Designing an antibody against 4a-hydroxytetrahydrobiopterin dehydratase

The target, 4a-hydroxytetrahydrobiopterin dehydratase from Piscirickettsiaceae: MNERWKVKSKPASLEARFEFDNFNNLRSFLDDLAEQADQLEHHPNISFGREHVSVIIYSQADELQEVDYSLAKGMDEAYQRFSNNS

The starting antibody Fv, numbered sequentially along each chain: VH: EVQLVESGGGLVQPGGSLRLSCAASGFSFSISSFNWVRQAPGKGLEWVSYISEKGSSTYYADSVKGRFTISRDNAKNSLYLQMNSLRAEDTAVYYCARASYGPSNGIYTEIIKYWGQGTLVTVSS VL: DIVMTQSPLSLPVTPGEPASISCRSSQSLLFPFGLYLLDWYLQKPGQSPQLLIYLASNRFSGVPDRFSGSGSGTDFTLKISRVEAEDVGVYYCMQQLGPYTFGQGTRLEIK

Modelled complex:
């Protein structure tokens, strides 16, 4: 798991911030994230502006589950695809 | 209480320069992005410039590119607009505007929510 | 740049009656998660602009529920169900999808 992710407890969650140097790449990242969240039936808390996306993946249980890490991995992969196309 | 106070407006000749300031209080300045928006007398609103919370991203309207520079000093809770090569069409009230998050469909988006009272810039011979 | 076109530009209204203001964008304002990046502002006489509606349909804190926003794609509407004297001013739509641009403004006046 990429080092951008912070593991939290009470409640169990994963937090990350993704930074972009153009808004079109940010939009493409969010399109991909929306698709992944729908496919996994797991929707993170999302905040964004013109240059950044911040996410919190809350566990549905008392501790982090495989679906939490799958979503985080999928976000990291999407970021790699879109952050290099500035 | 959120407060944004613009200053630095005044009368200036064409080709001259002015530096506008916006002093902010009542919120965490360093996590907010900011805009300058202007309004010529009797006219509508025109966006001028944007700056991200870290100052790493800036955008400008085509009408001011190369002449205006937006900047911020997070230690002083202050936003600036350096205006060079001023023209008569730059005559306007200049507002600083703070963005903060608003929720919709479970997503939080930066939205321009708070505006200062404006400072008048007059460019005239 | 995305062009925002408002109609009408002047809107005289009898107090207690409804009002409707149209805003049309030169391209779709659709964004991921079903968001539409369109905001509405009111500038009352002698005042700075204030936010009314953000992201097409969300009332900002403290905005009366007689104000509502709707629309999708390129067509957006601000409605006031029963106009009051305090609603006088100029209404602007603004898009956030590209470099920010405003409509020309709609001046609402009491007849």
């Amino acid at each position: 798991m990429n080092e951008r992710w912070k593991v939290k407890s009470k409640p169990a969650s994963l937090e990350a911030r993704f930074e972009f140097d153009n808004f079109n790449n940010l939009r493409s990242f969010l399109d991909d994230l929306a698709e992944q969240a729908d496919q996994l039936e797991h929707h993170p808390n999302i905040s964004f502006g013109r240059e950044h996306v911040s996410v919190i993946i809350y566990s549905q249980a008392d501790e982090l589950q495989e679906v939490d890490y799958s979503l985080a991995k999928g976000m990291d992969e999407a970021y790699q695809r879109f952050s290099n196309n500035s | 209480e959120v407060q944004l106070v613009e200053s630095g407006g005044g009368l200036v000749q064409p080709g001259g320069s002015l530096r506008l300031s916006c002093a902010a209080s009542g919120f965490s300045f360093s996590i907010s992005s900011f805009n300058w928006v202007r309004q010529a007398p009797g006219k509508g609103l025109e966006w001028v410039s944007y700056i991200s919370e870290k100052g790493s991203s800036t955008y400008y309207a085509d009408s001011v590119k190369g002449r205006f520079t937006i900047s911020r000093d997070n230690a002083k809770n202050s936003l600036y607009l350096q205006m060079n090569s001023l023209r008569a069409e730059d005559t306007a009230v200049y507002y600083c505007a703070r963005a903060s998050y608003g929720p919709s469909n479970g997503i939080y988006t930066e939205i321009i929510k708070y505006w200062g009272q404006g400072t008048l810039v007059t460019v005239s011979s | 740049d995305i062009v925002m076109t408002q109609s009408p530009l002047s809107l005289p209204v009898t107090p207690g009656e409804p009002a409707s203001i149209s805003c049309r964008s030169s391209q779709s304002l659709l964004f991921p998660f079903g968001l539409y990046l369109l905001d509405w502002y009111l500038q009352k006489p002698g005042q700075s602009p204030q936010l009314l509606i953000y992201l097409a349909s969300n009332r900002f804190s403290g905005v009366p529920d007689r104000f509502s926003g709707s629309g999708s794609g390129t067509d957006f509407t601000l409605k006031i169900s029963r106009v009051e004297a305090e609603d006088v001013g100029v209404y602007y739509c603004m898009q956030q999808l590209g470099p920010y641009t405003f409509g020309q403004g709609t001046r609402l006046e009491i007849k």

All structures and outcomes here are computed predictions, and none was measured in the laboratory.

Round 1. Mutating heavy isoleucine 107 to alanine and light phenylalanine 33 to arginine scored far below the starting design. In CDR-H3, Ile107 had packed against target Ile46 and Phe48, while Phe33 in CDR-L1 had covered target Leu30, Leu33, Ala34 and Ile46. The mutant could not be placed reliably on the target. Lost hydrophobic packing and a charge on a nonpolar surface were plausible causes, though their effects could not be separated.

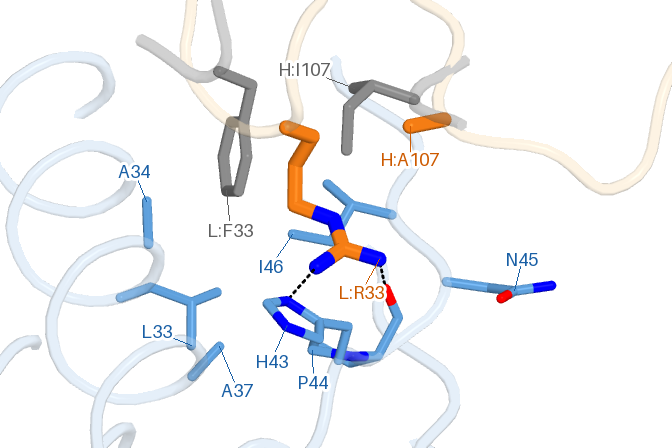
Light Phe33 to arginine and heavy Ile107 to alanine near target Leu33, Ala34 and Ile46, with old side chains gray, new ones orange and target residues blue. Each close-up shows one of several predicted models, with close polar atoms joined by dashes; the description keeps to bonds found in a majority of the models.

Round 2. With heavy glycine 106 changed to asparagine, predicted affinity rose. The glycine had only grazed target Ile46. Asparagine hydrogen-bonded to the backbone of target Pro44, packed against Asn45 and paired its own backbone with that of Ile46, probably securing CDR-H3 along the target's strand. This became the running best.

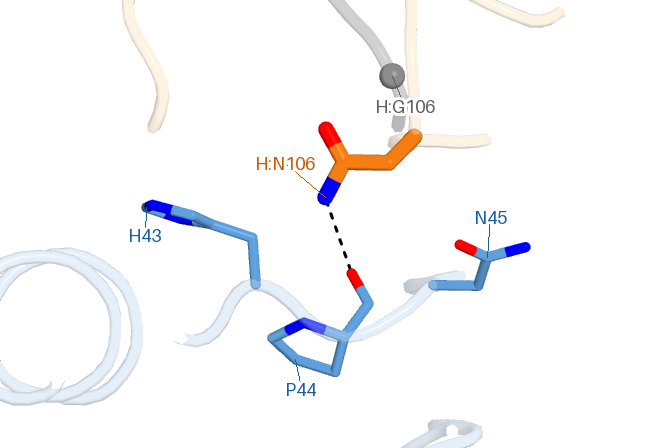
Heavy Gly106 to asparagine beside target His43, Pro44 and Asn45.

Round 3. Heavy glutamate 53 to aspartate ranked level with the running best and was not kept. Both acids formed a salt bridge from CDR-H2 to target Arg17 and sat near the like charge of target Glu51, so side-chain length seemed unimportant.

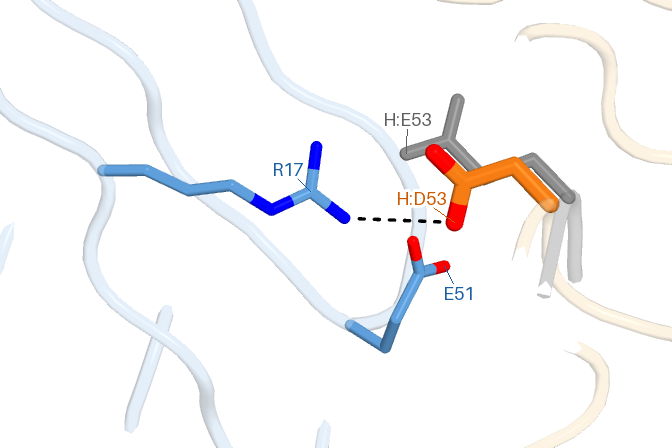
Heavy Glu53 to aspartate with target Arg17 and Glu51.

Round 4. Heavy threonine 109 to alanine, together with light glutamine 96 to phenylalanine, scored above the running best. Alanine still packed against target Phe48, and phenylalanine in CDR-L3 retained the backbone hydrogen bond to target Arg50. These contacts did not explain the gain, and neither mutation could be credited alone. Both were carried forward with heavy Asn106.

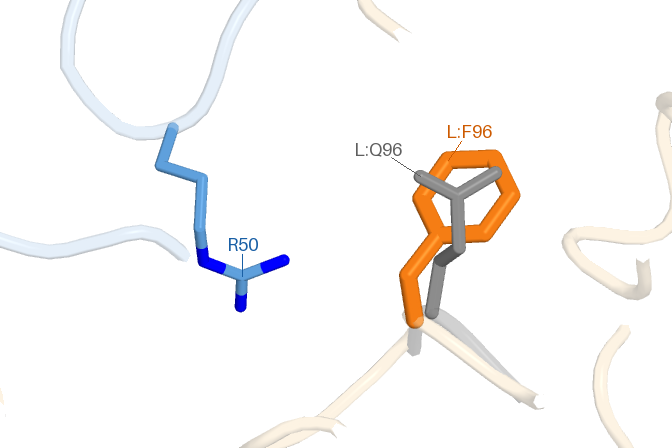
Light Gln96 to phenylalanine beside target Arg50.

Round 5. Light leucine 37 to alanine left predicted affinity about the same. Packing against target Phe23 vanished, as did the backbone hydrogen bond from light Leu30 to target Arg27. New contacts, including light Phe96 against target Phe48, may have compensated. Leucine stayed.

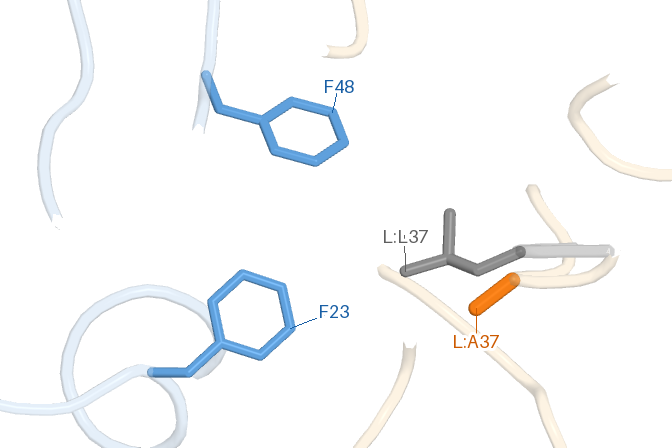
Light Leu37 to alanine near target Phe23 and Phe48.

Round 6. Predicted affinity fell sharply with heavy glutamate 110 to leucine and light proline 32 to arginine. Leucine preserved the backbone pairing with target Phe48. Proline had rested on target Arg27, Leu30 and Asp31; arginine gained a salt bridge to Asp31 but left Leu30 and brought its positive charge close to Arg27. Repulsion and lost packing were likely contributors, although the heavy mutation could not be excluded. Both were dropped.

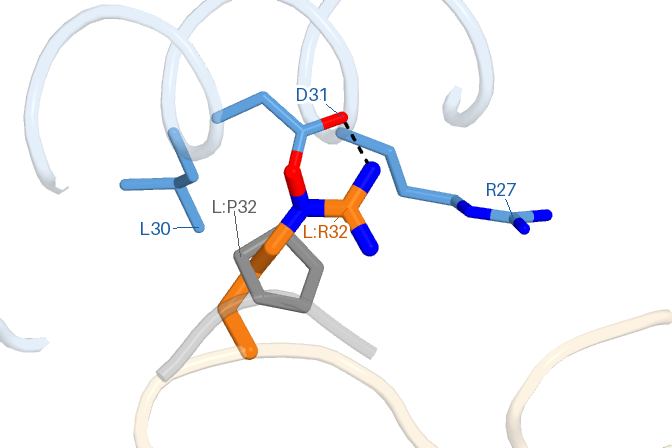
Light Pro32 to arginine with target Arg27, Leu30 and Asp31.

Round 7. Heavy isoleucine 31 to serine made no real difference to the ranking and was set aside. Neither residue at this CDR-H1 position made lasting contact with the target.

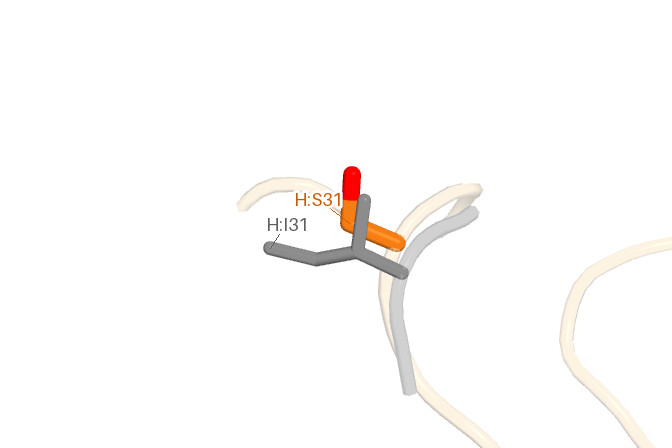
Heavy Ile31 to serine, with no target residue close enough to draw.

Round 8. Heavy asparagine 106 to tyrosine plus light leucine 30 to phenylalanine ranked worse than the running best, which stood. Light position 30 kept its backbone hydrogen bond to target Arg27. Tyrosine, however, merely brushed target Asn45 and Ile46, giving up the hydrogen bonds to Pro44 and Ile46. This largely undid the contacts gained in round 2 and was the likelier cause.

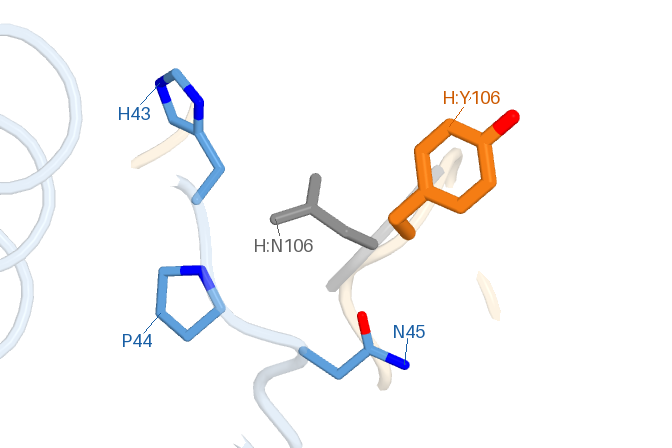
Heavy Asn106 to tyrosine beside target His43, Pro44 and Asn45.

Round 9. Light proline 32 to glutamate scored on a par with the running best. Glutamate maintained the packing against target Arg27, Leu30 and Asp31 and added a salt bridge to Arg27, perhaps offset by repulsion from Asp31. Proline was retained.

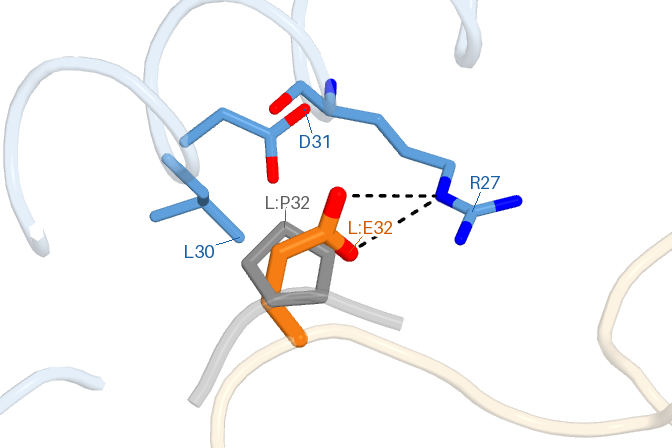
Light Pro32 to glutamate with target Arg27, Leu30 and Asp31.

Round 10. Light proline 32 to lysine ranked far worse and was rejected. Lysine lay against target Asp31 and Ala34, away from Arg27 and Leu30, and neighboring light Leu30 and Leu37 lost their target contacts. Taken with rounds 6 and 9, this suggested that the site accepted an acid but that a positive charge near target Arg27 disturbed the seating of CDR-L1.

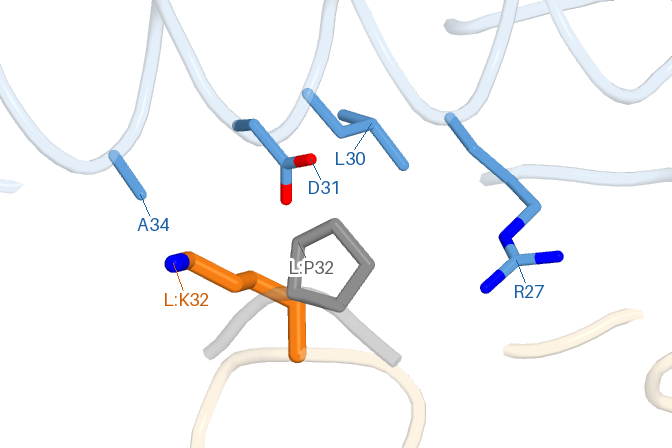
Light Pro32 to lysine among target Arg27, Leu30, Asp31 and Ala34.

Round 11. When light phenylalanine 33 was mutated to serine, predicted affinity fell. The ring had bridged target Leu30 and Ala34 in the helix and Ile46 in the strand, whereas serine scarcely reached Ala34. A small polar group apparently could not cover this hydrophobic patch, and phenylalanine remained.

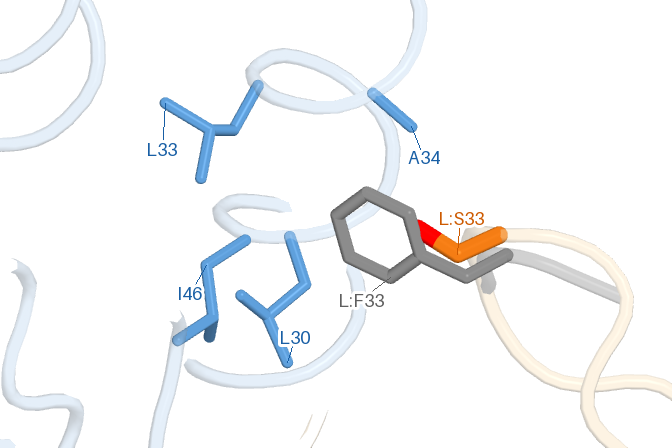
Light Phe33 to serine facing target Leu30, Leu33, Ala34 and Ile46.

Round 12. Heavy tyrosine 101 to glycine with heavy tyrosine 108 to aspartate scored below the running best. Glycine gave up Tyr101's packing on target Ser47 and Phe48 and its hydrogen bond to His52. Aspartate still paired with the backbone of target Ile46 and Phe48 but no longer packed against Ser47, and heavy Asn106 lost its bond to target Pro44. Backbone pairing seemed insufficient without the surrounding side chains. Neither mutation was kept.

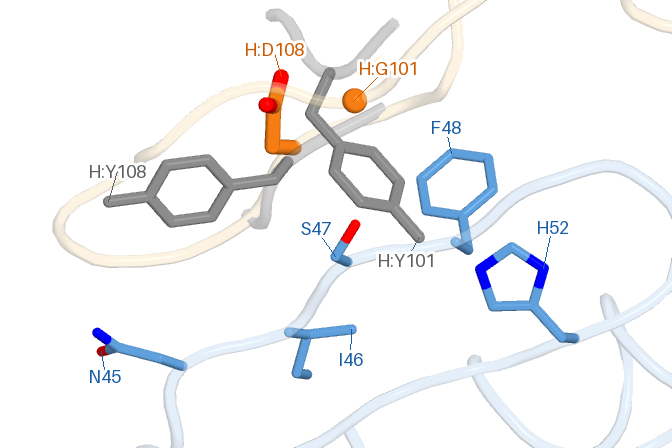
Heavy Tyr101 to glycine and Tyr108 to aspartate near target Ile46, Ser47, Phe48 and His52.

Round 13. Combining heavy tyrosine 101 to serine and heavy asparagine 106 to tryptophan lowered predicted affinity greatly. Serine hydrogen-bonded to target Ser47 but lost the ring's packing and the bond to His52. Tryptophan held the backbone pairing with target Ile46 but not the bond to Pro44. Either loss could have mattered, and both mutations were discarded.

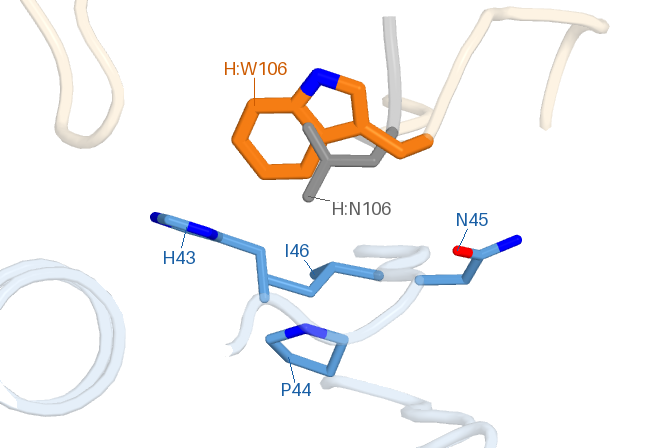
Heavy Asn106 to tryptophan beside target His43, Pro44, Asn45 and Ile46.

Round 14. The ranking hardly moved with heavy tyrosine 50 to isoleucine and heavy serine 57 to threonine. Tyrosine had packed against target Arg50 and hydrogen-bonded to Glu51, while isoleucine only skimmed Arg50. Threonine made fuller contact with Glu51 than serine had. Either the effects cancelled or these CDR-H2 contacts mattered little. The running best was unchanged.

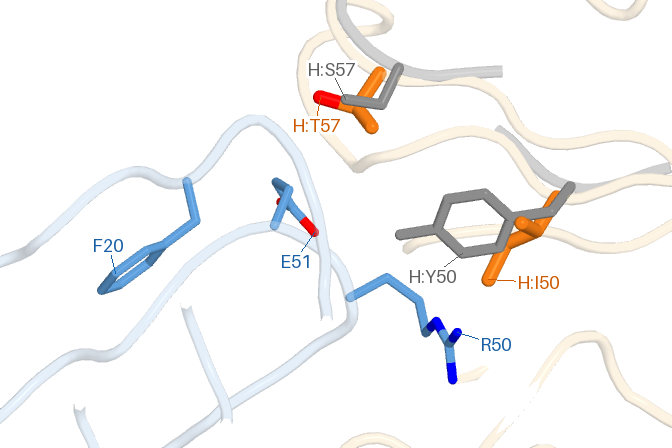
Heavy Tyr50 to isoleucine and Ser57 to threonine near target Arg50 and Glu51.

Round 15. Light phenylalanine 33 to tryptophan and light leucine 35 to isoleucine together scored alongside the running best. Tryptophan covered the same patch, also reaching target Leu33 and hydrogen-bonding to His43. Isoleucine packed against target Phe48 as leucine had. The site seemed to tolerate a larger ring, but the added contacts brought no net gain and the pair was not adopted.

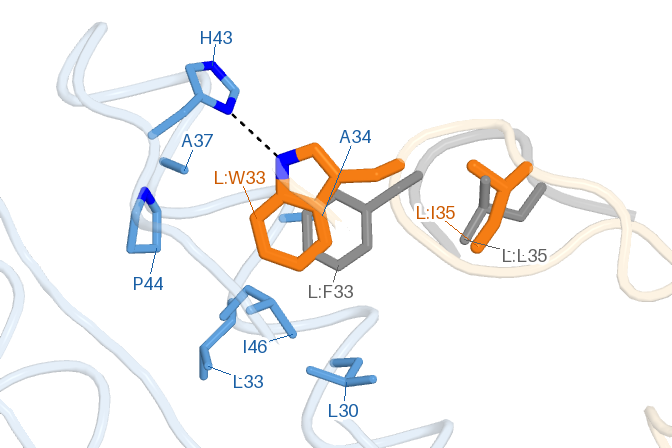
Light Phe33 to tryptophan and Leu35 to isoleucine near target Leu30, Leu33, Ala34, His43 and Ile46.

Round 16. Light phenylalanine 31 to tryptophan held predicted affinity roughly steady and was not kept. Both rings packed against target Phe23, Arg27, Leu30 and Phe48. Tryptophan also reached target Leu26, but light Leu37 lost touch with Phe23, possibly an even trade.

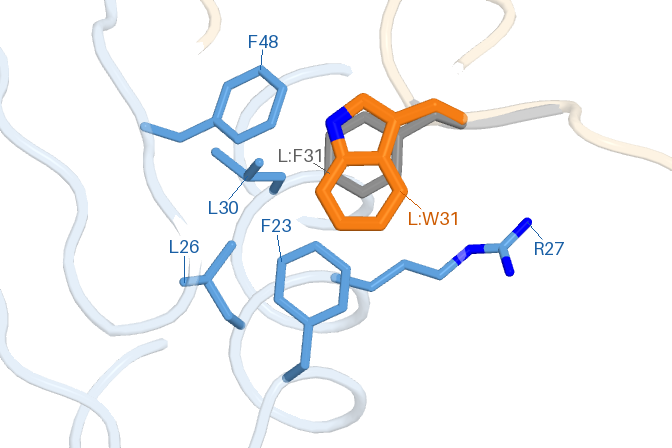
Light Phe31 to tryptophan among target Phe23, Leu26, Arg27, Leu30 and Phe48.

The best design overall came from round 4. Carrying heavy Asn106, heavy Ala109 and light Phe96, it ranked far better than the start and had a confidently predicted interface.

Its sequence: VH: EVQLVESGGGLVQPGGSLRLSCAASGFSFSISSFNWVRQAPGKGLEWVSYISEKGSSTYYADSVKGRFTISRDNAKNSLYLQMNSLRAEDTAVYYCARASYGPSNNIYAEIIKYWGQGTLVTVSS VL: DIVMTQSPLSLPVTPGEPASISCRSSQSLLFPFGLYLLDWYLQKPGQSPQLLIYLASNRFSGVPDRFSGSGSGTDFTLKISRVEAEDVGVYYCMQFLGPYTFGQGTRLEIK

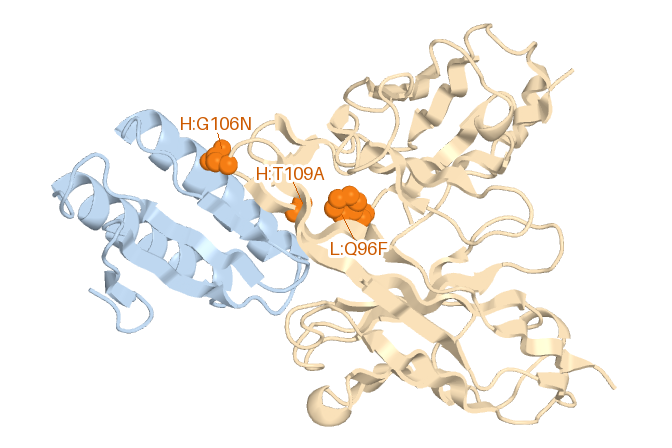
The final complex, with the target pale blue, the binder pale orange and side chains that differ from the start as orange spheres.

Against this target, the predictions favored a CDR-H3 whose backbone paired with the target strand at Ile46 and Phe48 through heavy positions 106, 108 and 110. Asparagine at heavy 106 added a hydrogen bond to the target's Pro44 backbone. Hydrophobic Ile107 and aromatic Tyr101 and Tyr108 supplied the surrounding packing, although each was only replaced alongside another mutation. Heavy Ala109 and light Phe96 were favored as a pair.

On the target's helix and the neighboring strand, the predictions favored large aromatic residues at light 31 and 33, with proline or glutamate at light 32. Heavy 31, light 37 and the tested CDR-H2 positions were more forgiving. The changes to avoid, by these predictions, were a positive charge at light 32, serine or probably arginine at light 33, and, less certainly, a bulky ring at heavy 106 or small replacements for the CDR-H3 packing residues.